Designing a minibinder against a Bacteroidota anti-sigma factor antagonist

Target sequence: MKVTITDHEDISVVEVSGDIDSKTAPEFEKNARLATDKSQKIAIDLTAVGFMSSAGLRVLLMVYRNIKGQNGKVVLVGVSEDIQDVMSTTGFINFFTIVDKLDEALVILKQD

Starting binder sequence: PISRERLIELFERLMRVLLRRFPGNENEQDVLEFFQDLFEVMADENGDGDGDFEFTEEDEEIFRRIFRRLSQ

The predicted pose of the binder on its target:
């Protein structure tokens, strides 16, 4: 699993590739915290993520709480149908804006 | 407030979806921690932030038994 943070003006983009499981979630969390520490506008690009365990979902929940506490905004990009299914079961999906492409997320985040 | 029976039902539904979509890669502690954190956020969103939704040892034991039964 690899995580990259790229800045687009005041927006931080956290791009993840590979599986997010119990072994890799700590690295995902570390980078997500770095992004939320420096920006109130976050895009998390999951286009290259095929698998996310409950440990990974917990990191998304942490991002939501941190950004909500800052009155910021988070957009998820490229969430697979399997991952969306898990999020929908509990209503967790309703906490997020989900788009297919990074460009769409950047438009949404710039509007604020 | 959410009843204990409804909580158990939600946990079981979550477990069934996780095991169907991502078989073989969940451990018991990670699932319990996620469910507890998720429930705390959902309580906060509904204005029930009085902190009375901590899981008891009995709740955790029930959730662990459900996890083991479904993970066989």
């Amino acid at each position: 699993m690899k995580v990259t943070i790229t800045d687009h003006e005041d927006i931080s983009v956290v791009e993840v590739s590979g599986d997010i499981d119990s072994k890799t979630a700590p690295e995902f969390e570390k980078n997500a915290r770095l992004a939320t520490d420096k920006s109130q506008k976050i895009a998390i690009d999951l286009t290259a993520v095929g698998f996310m365990s409950s440990a990974g979902l917990r990191v998304l929940l942490m991002v939501y709480r941190n950004i909500k506490g800052q009155n910021g905004k988070v957009v998820l990009v490229g969430v697979s149908e399997d991952i969306q299914d898990v999020m929908s079961t509990t209503g967790f999906i309703n906490f997020f804006t989900i788009v297919d492409k990074l460009d769409e997320a950047l438009v949404i985040l710039k509007q604020d | 407030p959410i009843s204990r029976e409804r909580l158990i039902e939600l946990f079981e539904r979550l477990m069934r979806v996780l095991l169907r979509r991502f078989p073989g890669n969940e451990n018991e502690q990670d699932v319990l921690e996620f469910f507890q954190d998720l429930f705390e956020v959902m309580a906060d969103e509904n204005g029930d932030g009085d902190g009375d939704f901590e899981f008891t040892e009995e709740d955790e034991e029930i959730f662990r038994r459900i996890f083991r039964r479904l993970s066989q």

All structures and binding effects here are predicted, not measured.

1. The starting binder is our first template, the best design so far. Its Arg21 pairs with target Asp82 and Asp85, Phe22 contacts Phe51, Asp82, Ile83 and Val86, and Leu38 meets Thr90 and Phe92. Does the Arg21Val, Phe22Tyr, Leu38Val variant gain or lose predicted affinity? Neither, so the template stays. Val21 forms no salt bridges, Tyr22 touches Phe51 and Ser53, and Val38 keeps only Thr90, surprisingly without net cost.

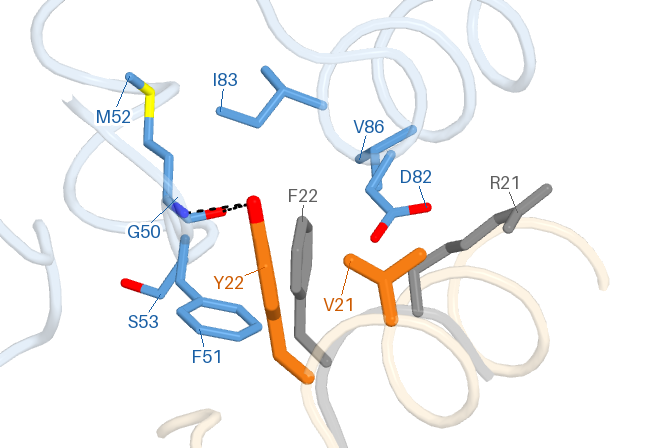
Phe22Tyr and Arg21Val near target Phe51 and Asp82, with old side chains gray, new ones orange and target residues blue. Throughout, dashed lines are the polar contacts of just the one model drawn; the discussion ignores those that don't recur across predictions.

2. Binder Glu26 hydrogen-bonds to target Ser54, and Glu45 pairs with Lys68. Do Glu26Arg and Glu45Gln diminish predicted binding? Yes, and both are dropped. Arg26 finds no stable partner, while Gln45 keeps a hydrogen bond to Tyr64 but loses the salt bridge. Either loss could be responsible.

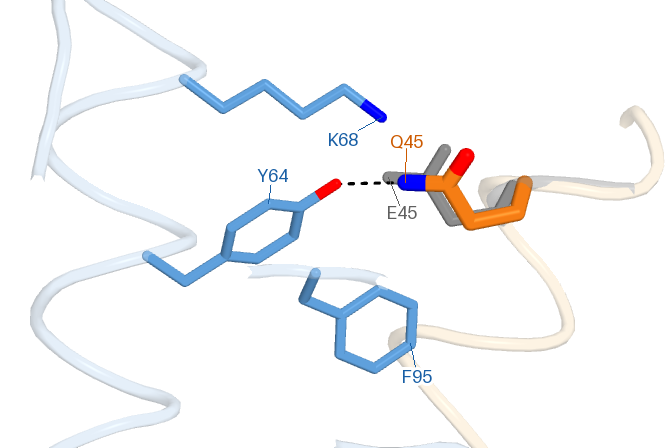
Glu45Gln beside target Tyr64, Lys68 and Phe95.

3. Binder Asn25 touches target Phe51, Phe34 lies against Ser54, Leu57 and Arg58, and Leu38 meets Thr90 and Phe92. What is the predicted effect of Asn25Gly, Phe34Trp and Leu38Met? None, and the template stays. Gly25 makes little contact, Trp34 adds Phe92, and Met38 keeps leucine's partners, suggesting room for varied hydrophobic shapes.

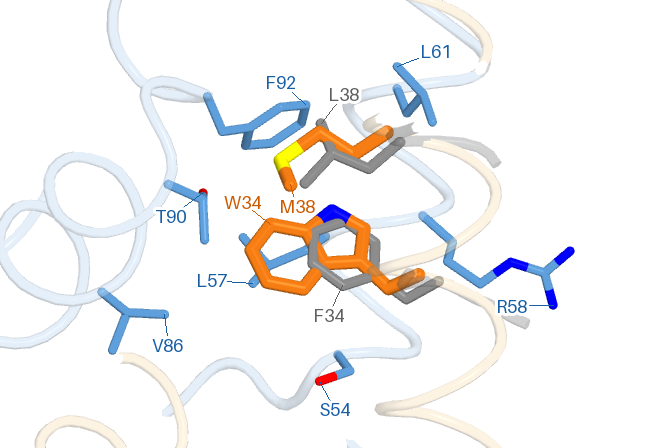
Phe34Trp and Leu38Met near target Leu57, Thr90 and Phe92.

4. Binder Glu33 pairs with target Arg58, beside the patch covered by Phe34 and Leu38. Do Glu33Lys, Phe34Tyr and Leu38Phe help or hurt predicted binding? Neither, so none is kept. Both new rings reach Leu61, and binder Glu40 and Asp44 pair with Arg65, perhaps offsetting repulsion between Lys33 and Arg58.

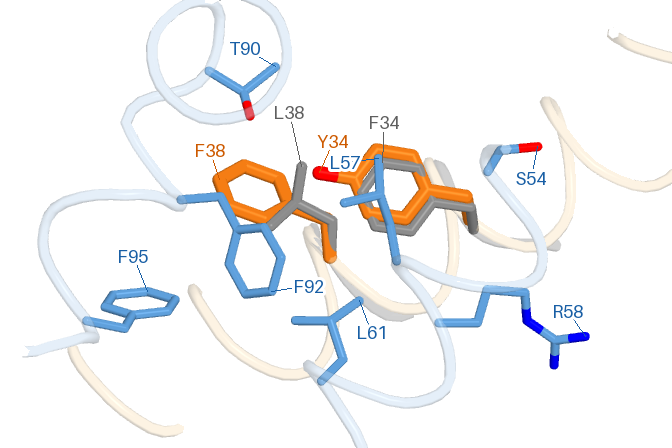
Phe34Tyr and Leu38Phe near target Leu61 and Phe92.

5. Binder Leu14 rests on target Thr90, and Phe22 on Phe51, Asp82, Ile83 and Val86. Does the Leu14Gly, Phe22Leu variant gain or lose predicted affinity? It gains, becoming the template. Gly14 only grazes the target and Leu22 keeps just Phe51, so the contacts do not explain the gain.

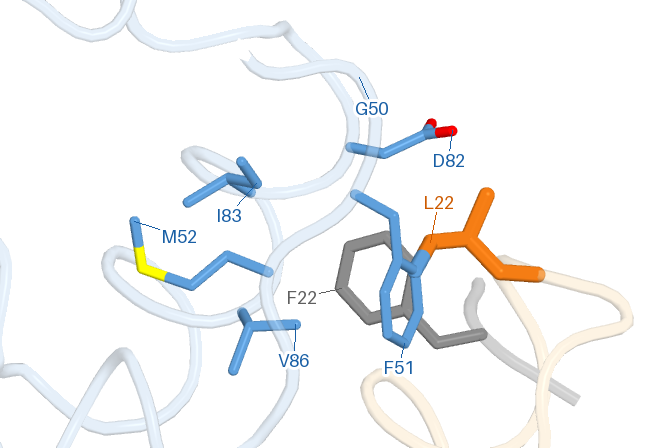
Phe22Leu near target Phe51, Ile83 and Val86.

6. On the binder, Val17 touches target Asp85, Val86 and Thr89, Leu18 touches Val86, and Val31 makes a backbone hydrogen bond to Ser54. Is predicted binding diminished by Val17Ile, Leu18Phe and Val31Ile? Yes, and they are discarded. Ile17 loses Asp85, Ile31 loses the hydrogen bond, and Phe18 extends to Ser54 and Leu57. The extra bulk may crowd the fit.

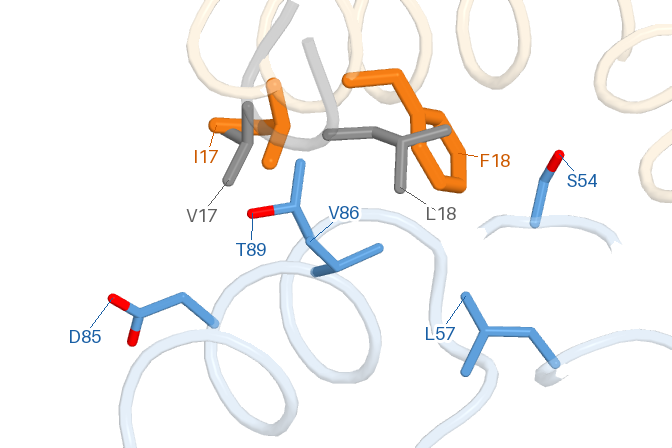
Leu18Phe and Val17Ile near target Ser54, Leu57 and Val86.

7. Binder Arg21 now hydrogen-bonds to the backbone of target Met52, Asp37 pairs with Arg58, and Leu38 contacts Leu61 and Phe92. What verdict describes predicted binding with Arg21Thr, Asp37Gln and Leu38Trp? Decline, so the template stays. Trp38 reaches Thr90, Gly91, Phe92 and Phe95, but binder Met42 loses Phe95. The hydrogen bond at 21 and salt bridge at 37 also vanish, possibly outweighing the added packing.

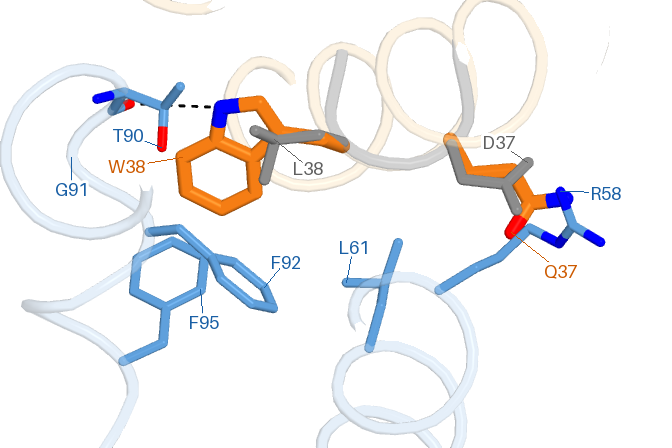
Leu38Trp and Asp37Gln near target Arg58, Thr90 and Phe95.

8. Binder Leu10 and Glu40 only brush target Thr89 and Arg65, respectively, while Arg21 bonds to Met52. Do Leu10Met, Arg21Met and Glu40Asp help or hurt predicted binding? They hurt and are dropped. Met10 and Asp40 remain marginal. Met21 touches Asp82 and Val86 without the hydrogen bond, a possible cause, although step 1 tolerated valine here on the earlier template.

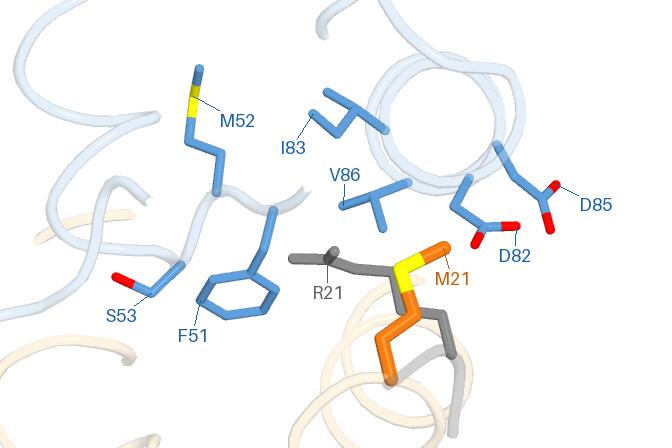
Arg21Met near target Met52, Asp82 and Val86.

9. Binder Phe11 sits on target Thr90, Leu22 touches Phe51, and Glu26 bonds to Ser54. Is predicted affinity gained or lost with Phe11Glu, Leu22Lys and Glu26His? Much is lost, and the template stays. The complex cannot be modelled reliably, so new contacts are unknown. Replacing two hydrophobic residues with charges might disrupt the fold or interface, but no mutation is isolated.

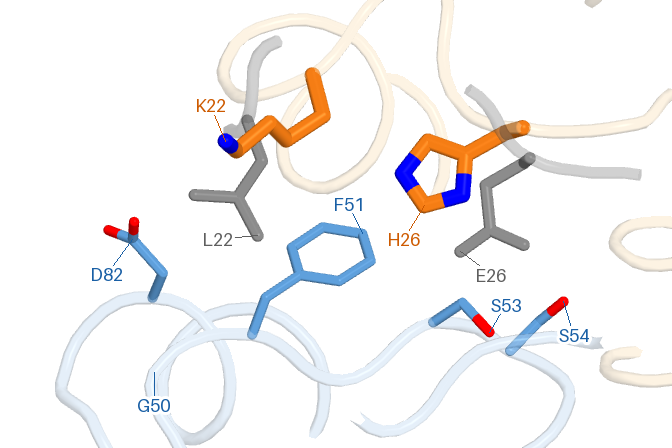
Glu26His and Leu22Lys with target Phe51, Ser53 and Ser54.

10. Binder Arg21 contacts target Met52 and Asp82, and Met42 lies on Gly91 and Phe95. Do Arg21Lys and Met42Gln diminish predicted binding? No, it is about level, and neither is kept. Lys21 pairs with Asp85, while Gln42 retains Phe95 and hydrogen-bonds to the Thr90 backbone. These new bonds plausibly replace what is lost.

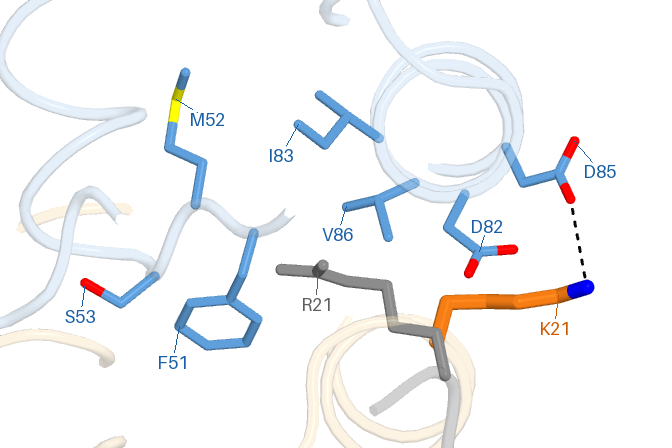
Arg21Lys near target Asp82, Asp85 and Val86.

11. Binder Leu18 touches target Val86, Glu26 bonds to Ser54, and Glu33 pairs with Arg58. What predicted change follows Leu18Ile, Glu26Lys and Glu33Arg? None, leaving the template in place. Ile18 keeps Val86, Lys26 has no lasting contact, and Arg33 faces a like charge. Added packing by binder Leu10, Arg21 and Leu22 may compensate, but neither glutamate appears essential.

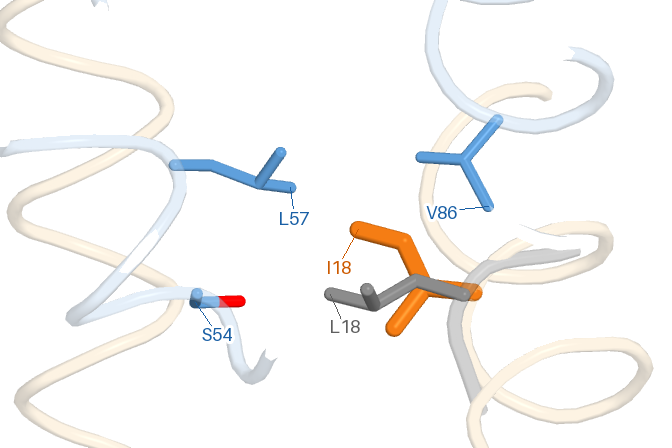
Leu18Ile near target Leu57 and Val86.

12. Binder Leu22 touches target Phe51, and Glu33 pairs with Arg58. Do Leu22Lys and Glu33Lys help or hurt predicted binding? Neither, so the template stays. Lys22 keeps Phe51 and pairs with Asp19, perhaps balancing repulsion at 33. This points suspicion in step 9 toward Phe11Glu or Glu26His.

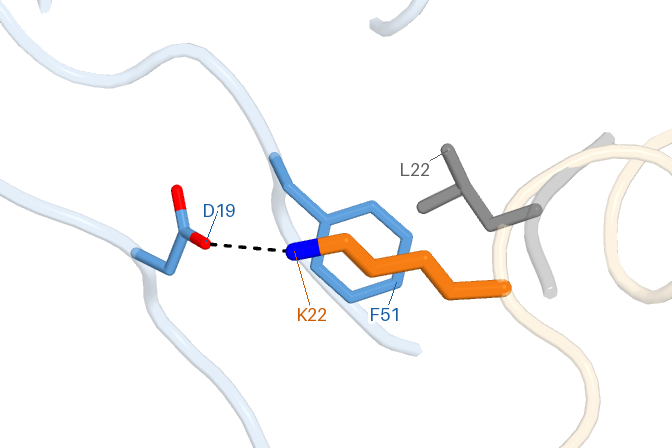
Leu22Lys near target Asp19 and Phe51, with the old binder laid onto the new pose.

13. Binder Arg13 skims target Thr89, and Leu18 rests on Val86. Does the Arg13Leu, Leu18Phe variant gain or lose predicted affinity? It loses and is discarded. Leu13 stays peripheral, while Phe18 again reaches Ser54 and Leu57. Both variants carrying Phe18 decline, whereas the one with isoleucine holds level, suggesting the ring is too bulky.

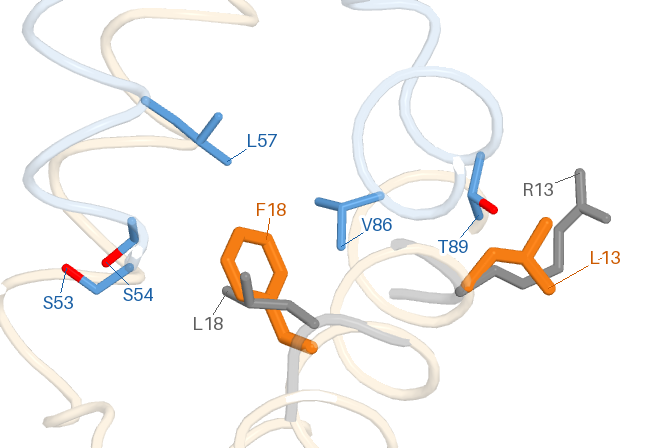
Leu18Phe and Arg13Leu near target Leu57, Val86 and Thr89.

14. Binder Glu26 bonds to target Ser54, and Glu33 pairs with Arg58. Is predicted binding diminished by Glu26Gln and Glu33Gln? No, it is about the same, and the template stays. Gln26 preserves the hydrogen bonds, which need no charge. Gln33 still touches Arg58, and its lost salt bridge again seems dispensable.

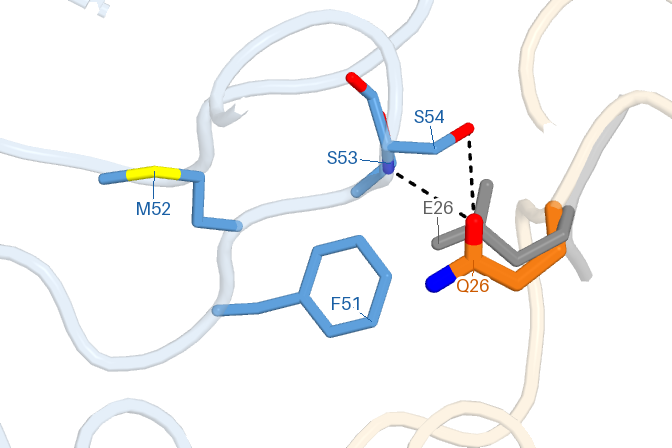
Glu26Gln beside target Ser53 and Ser54.

15. Binder Leu10 and Asp44 graze target Thr89 and Arg65, respectively, while Val41 contacts Leu61, Tyr64, Arg65 and Phe95. Which word sums up the predicted effect of Leu10Met, Val41Leu and Asp44Glu? Improvement, and all enter the template. Met10 meets Thr90, Leu41 keeps all its partners but Leu61, and Glu44 pairs with Arg65. Glutamate's longer reach may help, though the mutations share the credit.

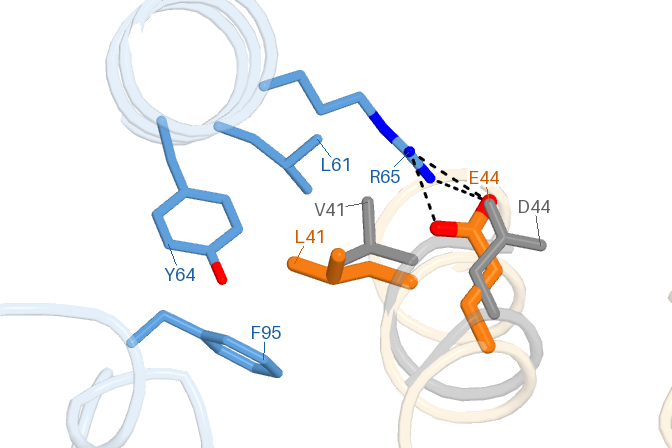
Val41Leu and Asp44Glu near target Tyr64, Arg65 and Phe95.

16. Binder Asn25 and Phe67 have no persistent target contacts, while Glu26 bonds to Ser54. Do Asn25Asp, Glu26Gln and Phe67Tyr help or hurt predicted binding? They help and are kept. Asp25 hydrogen-bonds to target Ser22 despite the like charge of nearby Asp21, Gln26 holds Ser54, and Tyr67 stays off the interface. Since the Gln26 variant in step 14 is neutral, Asp25 is a plausible but unproven contributor.

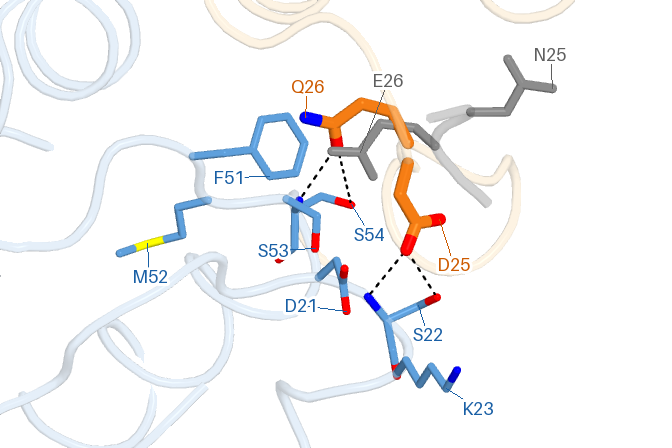
Glu26Gln and Asn25Asp near target Asp21, Ser22 and Ser54.

The best design combines steps 5, 15 and 16. It has a confidently modelled interface and is predicted to bind far better than the start.

Final binder sequence: PISRERLIEMFERGMRVLLRRLPGDQNEQDVLEFFQDLFELMAEENGDGDGDFEFTEEDEEIFRRIYRRLSQ

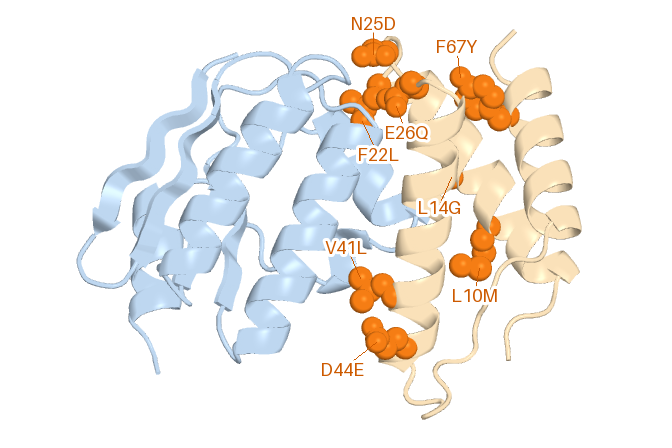
The final complex, with the target pale blue, the binder pale orange and side chains that differ from the start as orange spheres.

What does this target want? The predictions favor hydrophobic binder residues at 34, 38, 41 and 42 over target Leu57, Phe92, Tyr64 and Phe95, with some freedom of shape and glutamine tolerated at 42. Near target Val86 and Phe51, they favor aliphatic residues at 17, 18 and 22.

Around this core, the best model places acids at binder 37, 44 and 45 against target Arg58, Arg65 and Lys68, while the acid at 33 is replaceable. Arginine or lysine at 21 suits target Asp85, and hydrogen-bonding side chains at 25 and 26 suit Ser22 and Ser54.

The predictions argue against phenylalanine at 18 and, less clearly, against tryptophan at 38, threonine or methionine at 21, and the combination of Phe11Glu, Leu22Lys and Glu26His. Every step changes several residues, so these preferences remain inferences.